# Nanobody mutations against ribonuclease VapC

The target was ribonuclease VapC from Alphaproteobacteria.

Target sequence: MFIDASAFCAVLLGEPERDLLLEQMISASHAYTSAIAVWETVRALSREADREIQQASMMVETLVDAIDAELVAIGMAEQRLAVEAFERFGKGRHPAALNMGDCFAYACARRLNVPLLFKGNDFSRTDIGVVG

Starting nanobody, numbered sequentially along the chain: QVQLQESGGGLVQAGGSLRLSCAASGNTRFITGMGWYRQAPGKERELVAGITRRGRTNYADSVKGRFTISRDNAKNTVYLQMNSLKPEDTAVYYCAVETYTVKEGGSIDIYWGQGTQVTVSS

Co-folded model of the target and the binder:
Amino acid sequence: MFIDASAFCAVLLGEPERDLLLEQMISASHAYTSAIAVWETVRALSREADREIQQASMMVETLVDAIDAELVAIGMAEQRLAVEAFERFGKGRHPAALNMGDCFAYACARRLNVPLLFKGNDFSRTDIGVVG
Amino acid sequence: QVQLQESGGGLVQAGGSLRLSCAASGNTRFITGMGWYRQAPGKERELVAGITRRGRTNYADSVKGRFTISRDNAKNTVYLQMNSLKPEDTAVYYCAVETYTVKEGGSIDIYWGQGTQVTVSS
């Protein structure tokens, strides 16, 4: 599975889906994420929980390490897929309203041919495979 | 709380083999890693082998090629196959289980078994 920032946020902010998402992350046969998803999670924790950036960074790193997630590289292949994702599902263009980070999560999941783990409605309105 | 039940220790001659086993019970939902540590008299407890839920392994240099760690996720059980045993492997072997908790922004907790004696005679 590829783990989107929204799933990390749900766990780290203690949202109602926390335990289910955390169990899915721990149970996955392969867990992937990206530097963009980590960065977005750090920013969201700082903003939503009024955390110092360094503390938020340590929280995300601890979770990523605990679930043994692999950070995948983002290059030209991912960039092209992210641009396609924005064209098809982007904010202001489609009800899924994907932002930049969402488009790269979509792109990475497609590139790896793995389902996406997320929280919220954005990706459910796309054609991406979801963790079940 | 996680409870650990170790088995498989004992006395063996040098060059022999033993298989350790440790079953985790209780609140096992967020177990992220399992492993074995050992402590010889007068020495600090040291990592022997660890395994993640996905099966990624790490070994102390002194046991590489002789010991094999494995786990059965359905049974929450970790195994240590110890081959080509040496007198230097004599120690109390402790099962260890790591859990992730979200409390206070997230932390790793470690639960320890009671230990099982392994004695390798020359």
């Amino acid at each position: 599975m590829f783990i989107d920032a929204s799933a990390f946020c749900a766990v780290l902010l203690g949202e109602p889906e926390r335990d289910l998402l955390l169990e899915q992350m721990i149970s996955a046969s392969h867990a992937y994420t990206s530097a963009i998803a980590v960065w977005e999670t750090v920013r969201a924790l700082s903003r939503e929980a009024d955390r110092e950036i360094q503390q938020a960074s340590m929280m995300v790193e601890t979770l990523v390490d605990a679930i043994d997630a692999e950070l995948v590289a983002i290059g030209m292949a991912e960039q092209r897929l992210a641009v396609e994702a924005f064209e098809r599902f982007g904010k202001g263009r489609h009800p899924a309203a994907l932002n930049m980070g969402d488009c790269f999560a979509y792109a990475c999941a497609r590139r790896l041919n793995v389902p996406l783990l997320f929280k919220g409605n954005d990706f459910s309105r796309t054609d991406i495979g979801v963790v079940g | 709380q996680v409870q650990l039940q170790e088995s498989g220790g004992g006395l063996v001659q040098a060059g022999g083999s033993l298989r350790l086993s440790c079953a985790a019970s209780g609140n096992t939902r967020f177990i992220t890693g399992m492993g074995w540590y050992r402590q010889a008299p007068g020495k600090e407890r040291e990592l022997v082998a660890g395994i993640t839920r996905r099966g990624r392994t790490n070994y102390a240099d002194s046991v590489k090629g002789r010991f094999t760690i494995s786990r059965d996720n359905a049974k929450n059980t970790v195994y240590l196959q110890m081959n080509s045993l040496k007198p230097e492997d004599t120690a109390v072997y402790y099962c260890a289980v790591e859990t992730y908790t979200v409390k206070e922004g997230g932390s790793i907790d470690i639960y320890w078994g009671q230990g099982t004696q392994v004695t390798v005679s020359s």

All structures and outcomes described here were computed predictions, and nothing was measured in a lab.

1. R29N was computed to be unfavorable relative to the starting design. Arg29, in the binder's CDR1, had rested against the target's Glu23 and formed a salt bridge with it. The shorter, uncharged asparagine made no lasting contact with the target, so the loss of that charge pair probably explained the result. Arg29 stayed.

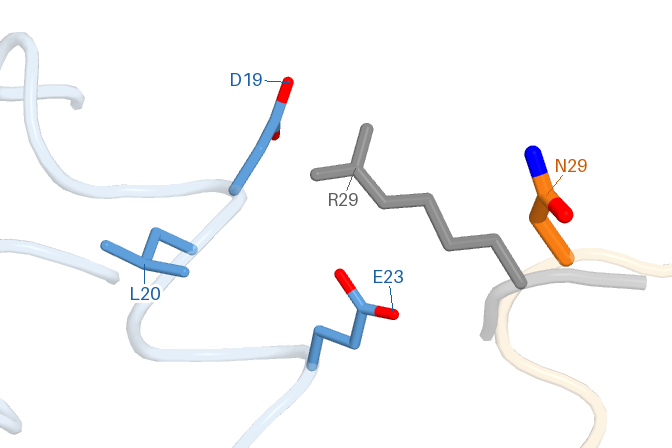
R29N, with the old side chain in gray, the new one in orange and target residues Asp19, Leu20 and Glu23 in blue. Here and below, any dashes link polar atoms that lie close in one sampled model; only those that persist from model to model count as bonds in the text.

2. With R56Y/Y100K, the modelled interface deteriorated sharply, and neither mutation was kept. In the starting design, Arg56 of CDR2 paired with the target's Asp68, while Tyr100 of CDR3 lay against target residues Leu22, Thr62, Leu63 and Ala66. The variant could not be placed reliably on the target. Removing a salt bridge and putting a charge on a mostly nonpolar patch were both plausible causes, but their effects could not be separated.

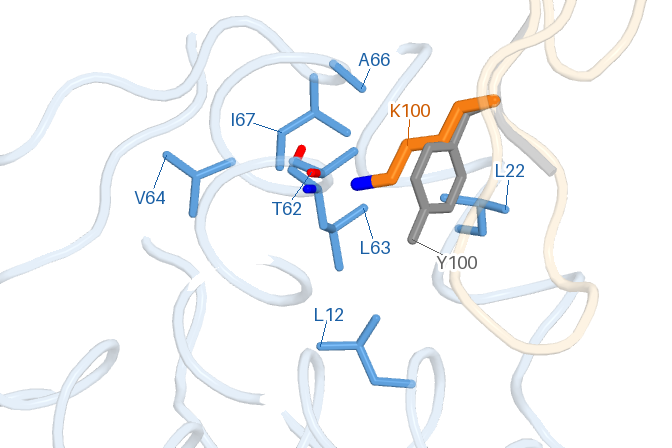
Y100K laid onto the earlier design's pose, near target residues Leu22, Thr62, Leu63 and Ala66.

3. F30Y/R54K underperformed the starting design in silico and was dropped. Phe30 in CDR1 had touched the target's Asp19, Leu22, Glu23 and Ile26, whereas tyrosine kept only Leu22 and Ile26. In CDR2, Arg54 had hydrogen-bonded to the target backbone at Met25, Ala28 and Ile67, and lysine bonded to the backbone of Asp68 instead. The binder's Arg29 and Thr32 also lost some packing. Either mutation could have been responsible.

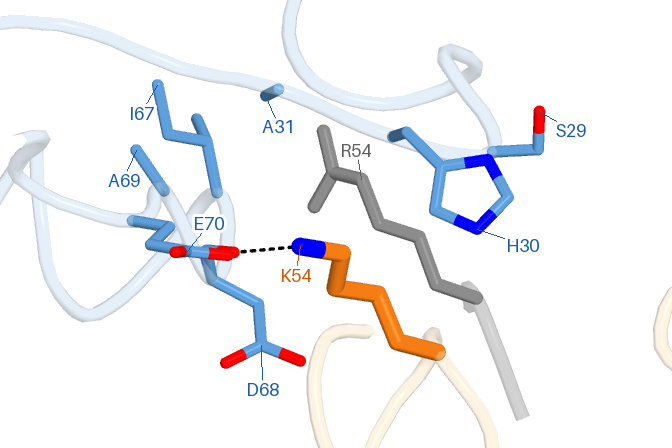
R54K beside target residues Ser29, His30, Ala31, Ile67 and Asp68.

4. V102F improved the modelled interface and gave the best design so far. Val102 in CDR3 had contacted the target's Val11 and Arg18, and phenylalanine lay against Arg18 and Leu22. The broad ring probably covered Leu22 and the nonpolar stem of Arg18 more fully. The gain came even though the binder's Arg53 lost its hydrogen bond to the backbone of target Ile26, and the binder's Tyr100 lost contact with target Thr62.

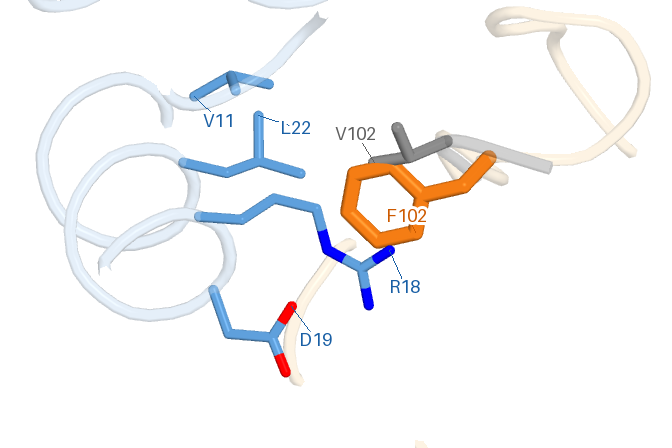
V102F among target residues Val11, Arg18, Asp19 and Leu22.

5. F102L was computed to be unfavorable against the best design so far, so Phe102 remained. Leucine at this CDR3 position touched the target's Val11, Leu12 and Arg18 but not Leu22, and the binder's Tyr100 regained target Thr62. Since both valine and leucine fell short of phenylalanine, hydrophobicity alone seemed insufficient. The ring's flat shape or its reach to Leu22 may have made the difference.

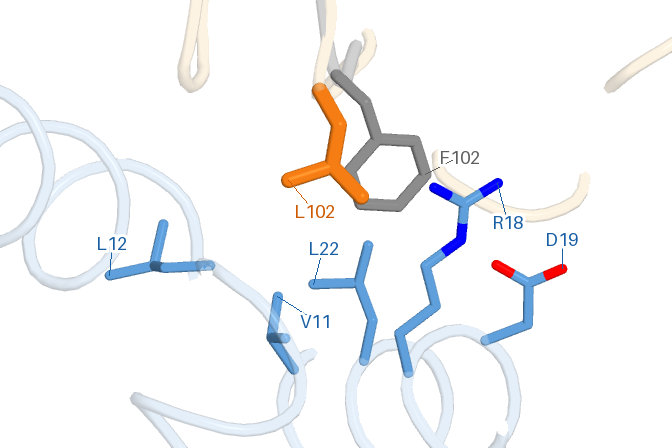
F102L with target residues Val11, Leu12, Arg18 and Leu22.

6. T32F caused a large deterioration of the modelled interface and was discarded. Thr32 in CDR1 had fitted against Ile26 and Ala66, both in helices of the target. With phenylalanine there, no dependable arrangement of the complex emerged. The site probably had too little room for a ring, despite its nonpolar character.

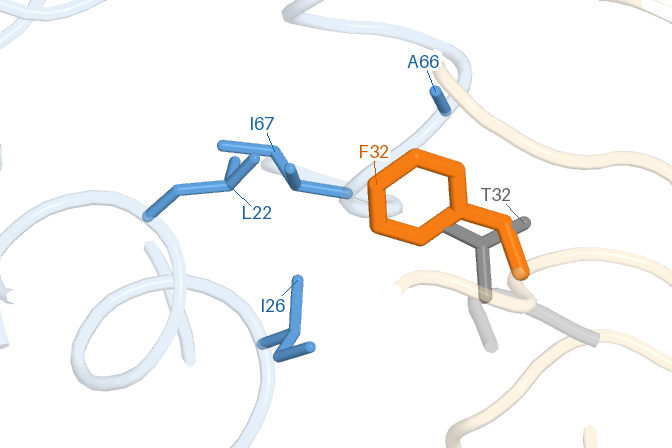
T32F near target residues Leu22, Ile26, Ala66 and Ile67.

7. R29A/Y100F underperformed in silico and was not carried forward. In the best design so far, the binder's Arg29 formed salt bridges with the target's Asp19 and Glu23, whereas alanine only grazed Glu23 and Ile26. In CDR3, Phe100 retained the tyrosine's contacts with target Leu22 and Leu63 but lost Ala66. The missing salt bridges were a likely cause, in line with R29N, although removing the tyrosine hydroxyl may also have contributed.

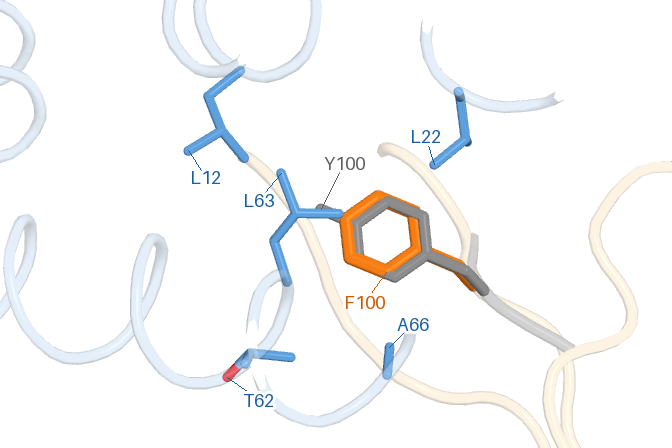
Y100F facing target residues Leu22, Thr62, Leu63 and Ala66.

8. F30Y, this time on its own, was computed to be unfavorable. The binder's Phe30 had lain across the target's Asp19, Leu22 and Ile26. Tyrosine held on to Leu22 and Ile26 and hydrogen-bonded to Asp19, but the binder's Arg29 lost its salt bridge to that same aspartate. The hydroxyl may have competed with the arginine, so that a new hydrogen bond displaced a more useful interaction. Phe30 was retained.

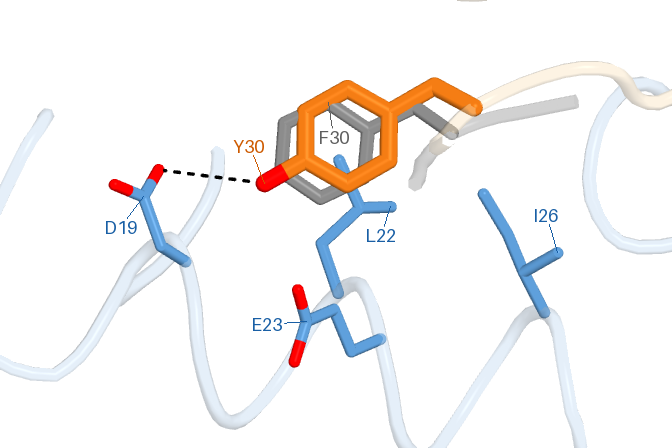
F30Y alongside target residues Asp19, Leu22, Glu23 and Ile26.

9. On introducing F30H, the modelled interface deteriorated greatly, and Phe30 again stayed. Histidine still reached the target's Leu22 and Ile26 but no longer Asp19, and the neighboring binder residue Arg29 lost its salt bridges to both Asp19 and Glu23. A smaller, more polar ring was probably a poorer cover for the nonpolar side chains and a poorer support for this stretch of CDR1.

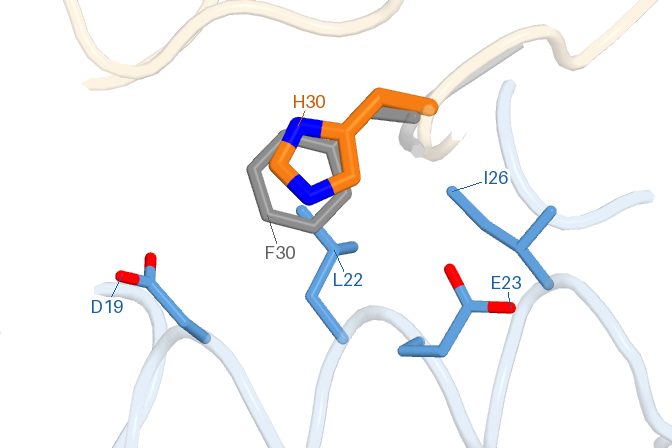
F30H with target residues Asp19, Leu22, Glu23 and Ile26.

10. F102E/I108F underperformed by a wide margin in silico and was rejected. Both positions were in CDR3, where Phe102 had covered the target's Arg18 and Leu22, and Ile108 had touched the target's Ala66. The variant's placement was too uncertain for its contacts to be read. Glutamate might have paired with Arg18, but it removed a nonpolar ring, and phenylalanine at 108 may have been too bulky. Neither mutation was tested alone.

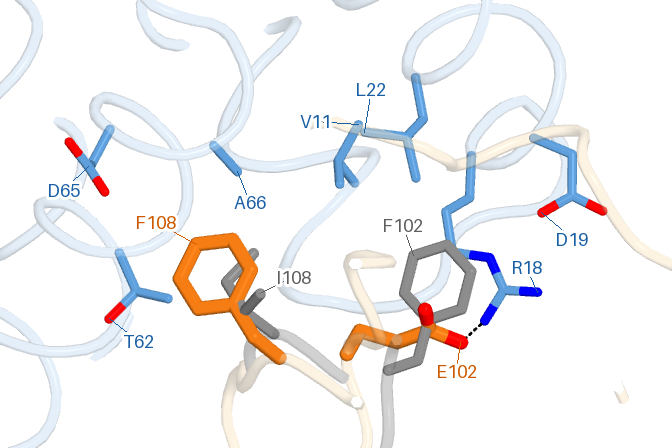
F102E/I108F near target residues Arg18, Leu22, Thr62, Asp65 and Ala66.

11. G33K/R53M was computed to be favorable, and both mutations joined V102F in the best design so far. Neither glycine nor lysine at CDR1 position 33 held a consistent contact with the target. In CDR2, Met53 leaned on the target's Ile26, as Arg53 had. The contacts therefore did not explain the gain. An uncharged methionine may have suited the isoleucine better, but the credit could not be assigned to either mutation.

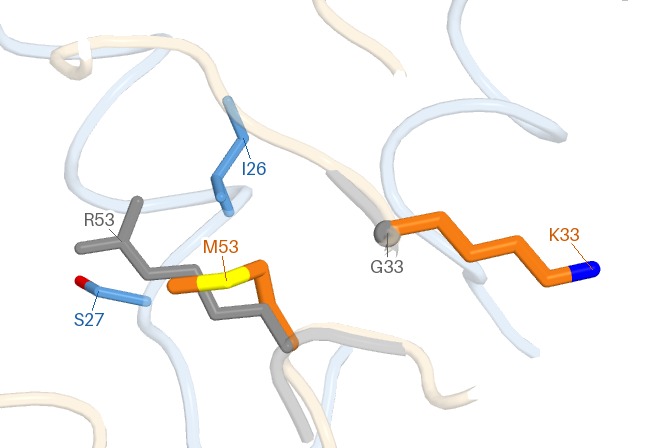
G33K/R53M with target residues Ile26 and Ser27.

12. I31A/Y100R was computed to be strongly unfavorable and was dropped. Position 31 in CDR1 only brushed the target's Ile26 before and after. In CDR3, Tyr100 had sat against target Leu22 and Leu63, whereas arginine made only glancing contact with Leu22, Thr62 and Ala66. The binder's Phe102 shifted from target Arg18 toward Val11, Leu12 and Thr62. The binder also lost Met53's contact with Ile26 and Arg29's salt bridge to Asp19. A charge on the nonpolar patch was the likelier cause, though it was not isolated.

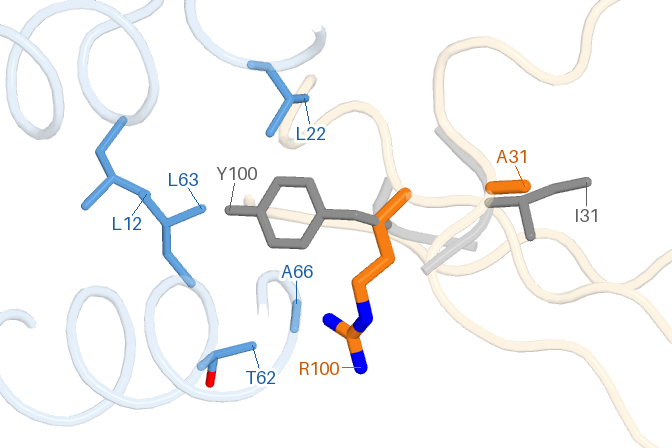
I31A/Y100R with target residues Leu22, Thr62, Leu63 and Ala66.

13. R56D made the modelled interface deteriorate, and Arg56 was kept. This CDR2 arginine had formed a salt bridge with Asp68 in a loop of the target. Aspartate placed a negative charge beside that acid, and the binder's Thr52 lost both its hydrogen bond and its packing with Asp68. The switch from attraction to repulsion apparently outweighed the new contacts that the binder's Tyr100 and Ile108 made around target Ala66.

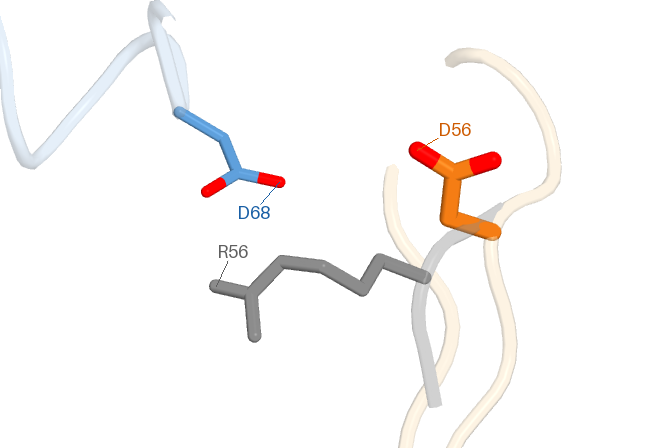
R56D next to target residue Asp68.

14. The F30S variant heavily underperformed the best design so far in silico and was set aside. The binder's Phe30 had spanned target residues Asp19, Leu22, Glu23 and Ile26, while serine scarcely reached Ile26. The binder's Arg29 again lost its salt bridge to Asp19, although Tyr100 picked up target Ala66. A small polar side chain presumably left this helical face of the target uncovered.

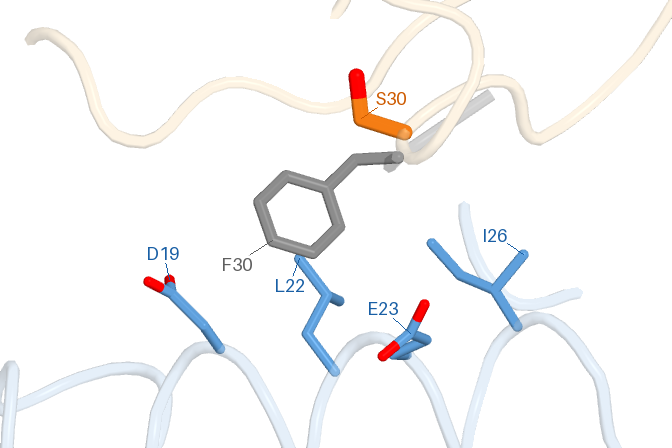
F30S opposite target residues Asp19, Leu22, Glu23 and Ile26.

15. F102V, a return to the starting residue, was computed to be unfavorable. Valine in CDR3 kept the target's Arg18 but exchanged Leu22 for Val11, and the binder's Tyr100 gained target Ala66. This mirrored variant 4 and suggested that the advantage of the ring persisted after G33K/R53M. Phe102 stayed in place.

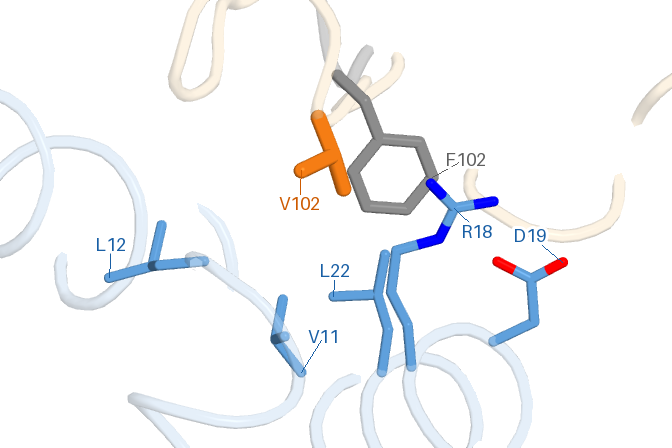
F102V among target residues Val11, Leu12, Arg18 and Leu22.

16. With R29S/F30N, the modelled interface deteriorated severely, and neither mutation was adopted. These adjacent CDR1 positions had supplied the salt bridges to the target's Asp19 and Glu23 and the ring over its Leu22 and Ile26. Ser29 merely skimmed Ile26, and Asn30 made only faint contact with Leu22 and Ile26. The result agreed with the single mutations at each position and probably reflected the loss of charge pairing and nonpolar cover together.

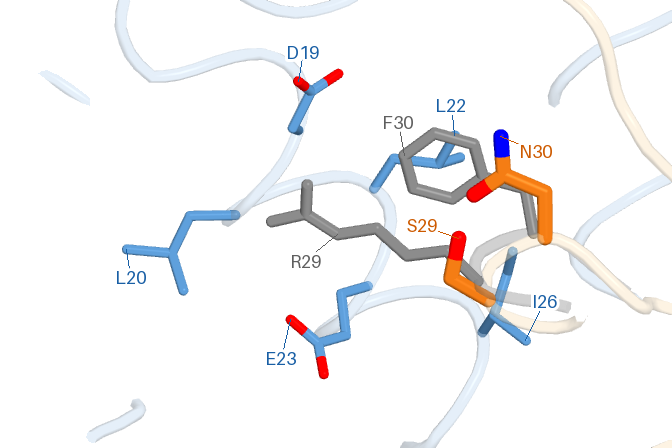
R29S/F30N near target residues Asp19, Leu22, Glu23 and Ile26.

17. R54G outperformed the best design so far in silico and was kept. Arg54 in CDR2 had touched the target's Ser29 and engaged Asp68 through a salt bridge and a backbone hydrogen bond. Glycine lay only loosely along target residues Ile26 to Ser29, and the binder's Thr52 lost its hydrogen bond to Asp68. However, the binder's Arg56, Tyr100 and Ile108 gained contacts with the target's His30, Ala66 and Thr62, respectively. Removing the long side chain, or freeing the backbone, may have let the nanobody settle more closely.

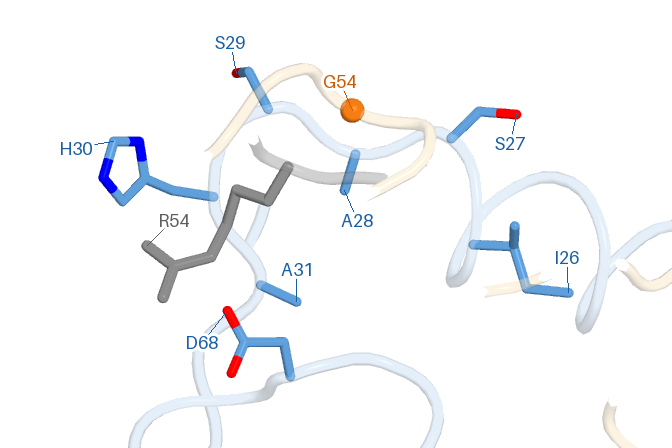
R54G beside target residues Ile26 to Ala31 and Asp68.

The best design overall was variant 17, which carried G33K/R53M/R54G/V102F and far outperformed the starting design in silico.

Final sequence: QVQLQESGGGLVQAGGSLRLSCAASGNTRFITKMGWYRQAPGKERELVAGITMGGRTNYADSVKGRFTISRDNAKNTVYLQMNSLKPEDTAVYYCAVETYTFKEGGSIDIYWGQGTQVTVSS

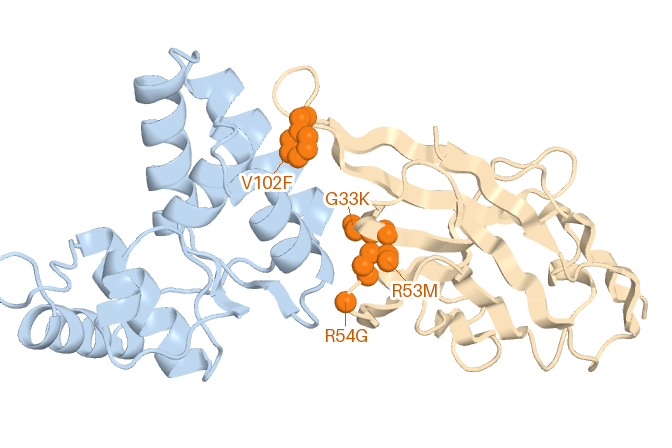
The whole final complex, with the target in pale blue, the binder in pale orange and the side chains that differ from the start as orange spheres.

The final interface was predicted with confidence and centered on a mostly nonpolar helical surface of the target, formed by Leu22, Ile26, Leu63 and Ala66. The predictions favored aromatic binder residues around Leu22: Phe30, Tyr100 and Phe102. Phenylalanine was preferred to tyrosine at position 30, and strongly preferred to histidine or serine. At 102 it was preferred to valine or leucine. The binder's Thr32, Met53 and Ile108 completed the packing around target Ile26, Thr62 and Ala66.

Around this patch, the predictions favored arginines facing the target's acids, with binder Arg29 at Asp19 and Glu23 and binder Arg56 at Asp68. At binder position 54, however, glycine was favored over a salt-bridging arginine. The binder's Lys33 hydrogen-bonded to the backbone of target Asp65 in the final model, though its separate value was unknown.

The predictions argued against small or polar residues at binder position 30, a bulky ring at 32, loss of the charge at 29 and its reversal at 56. Charged residues at 100 or 102 also looked best avoided, although each was seen only alongside another mutation.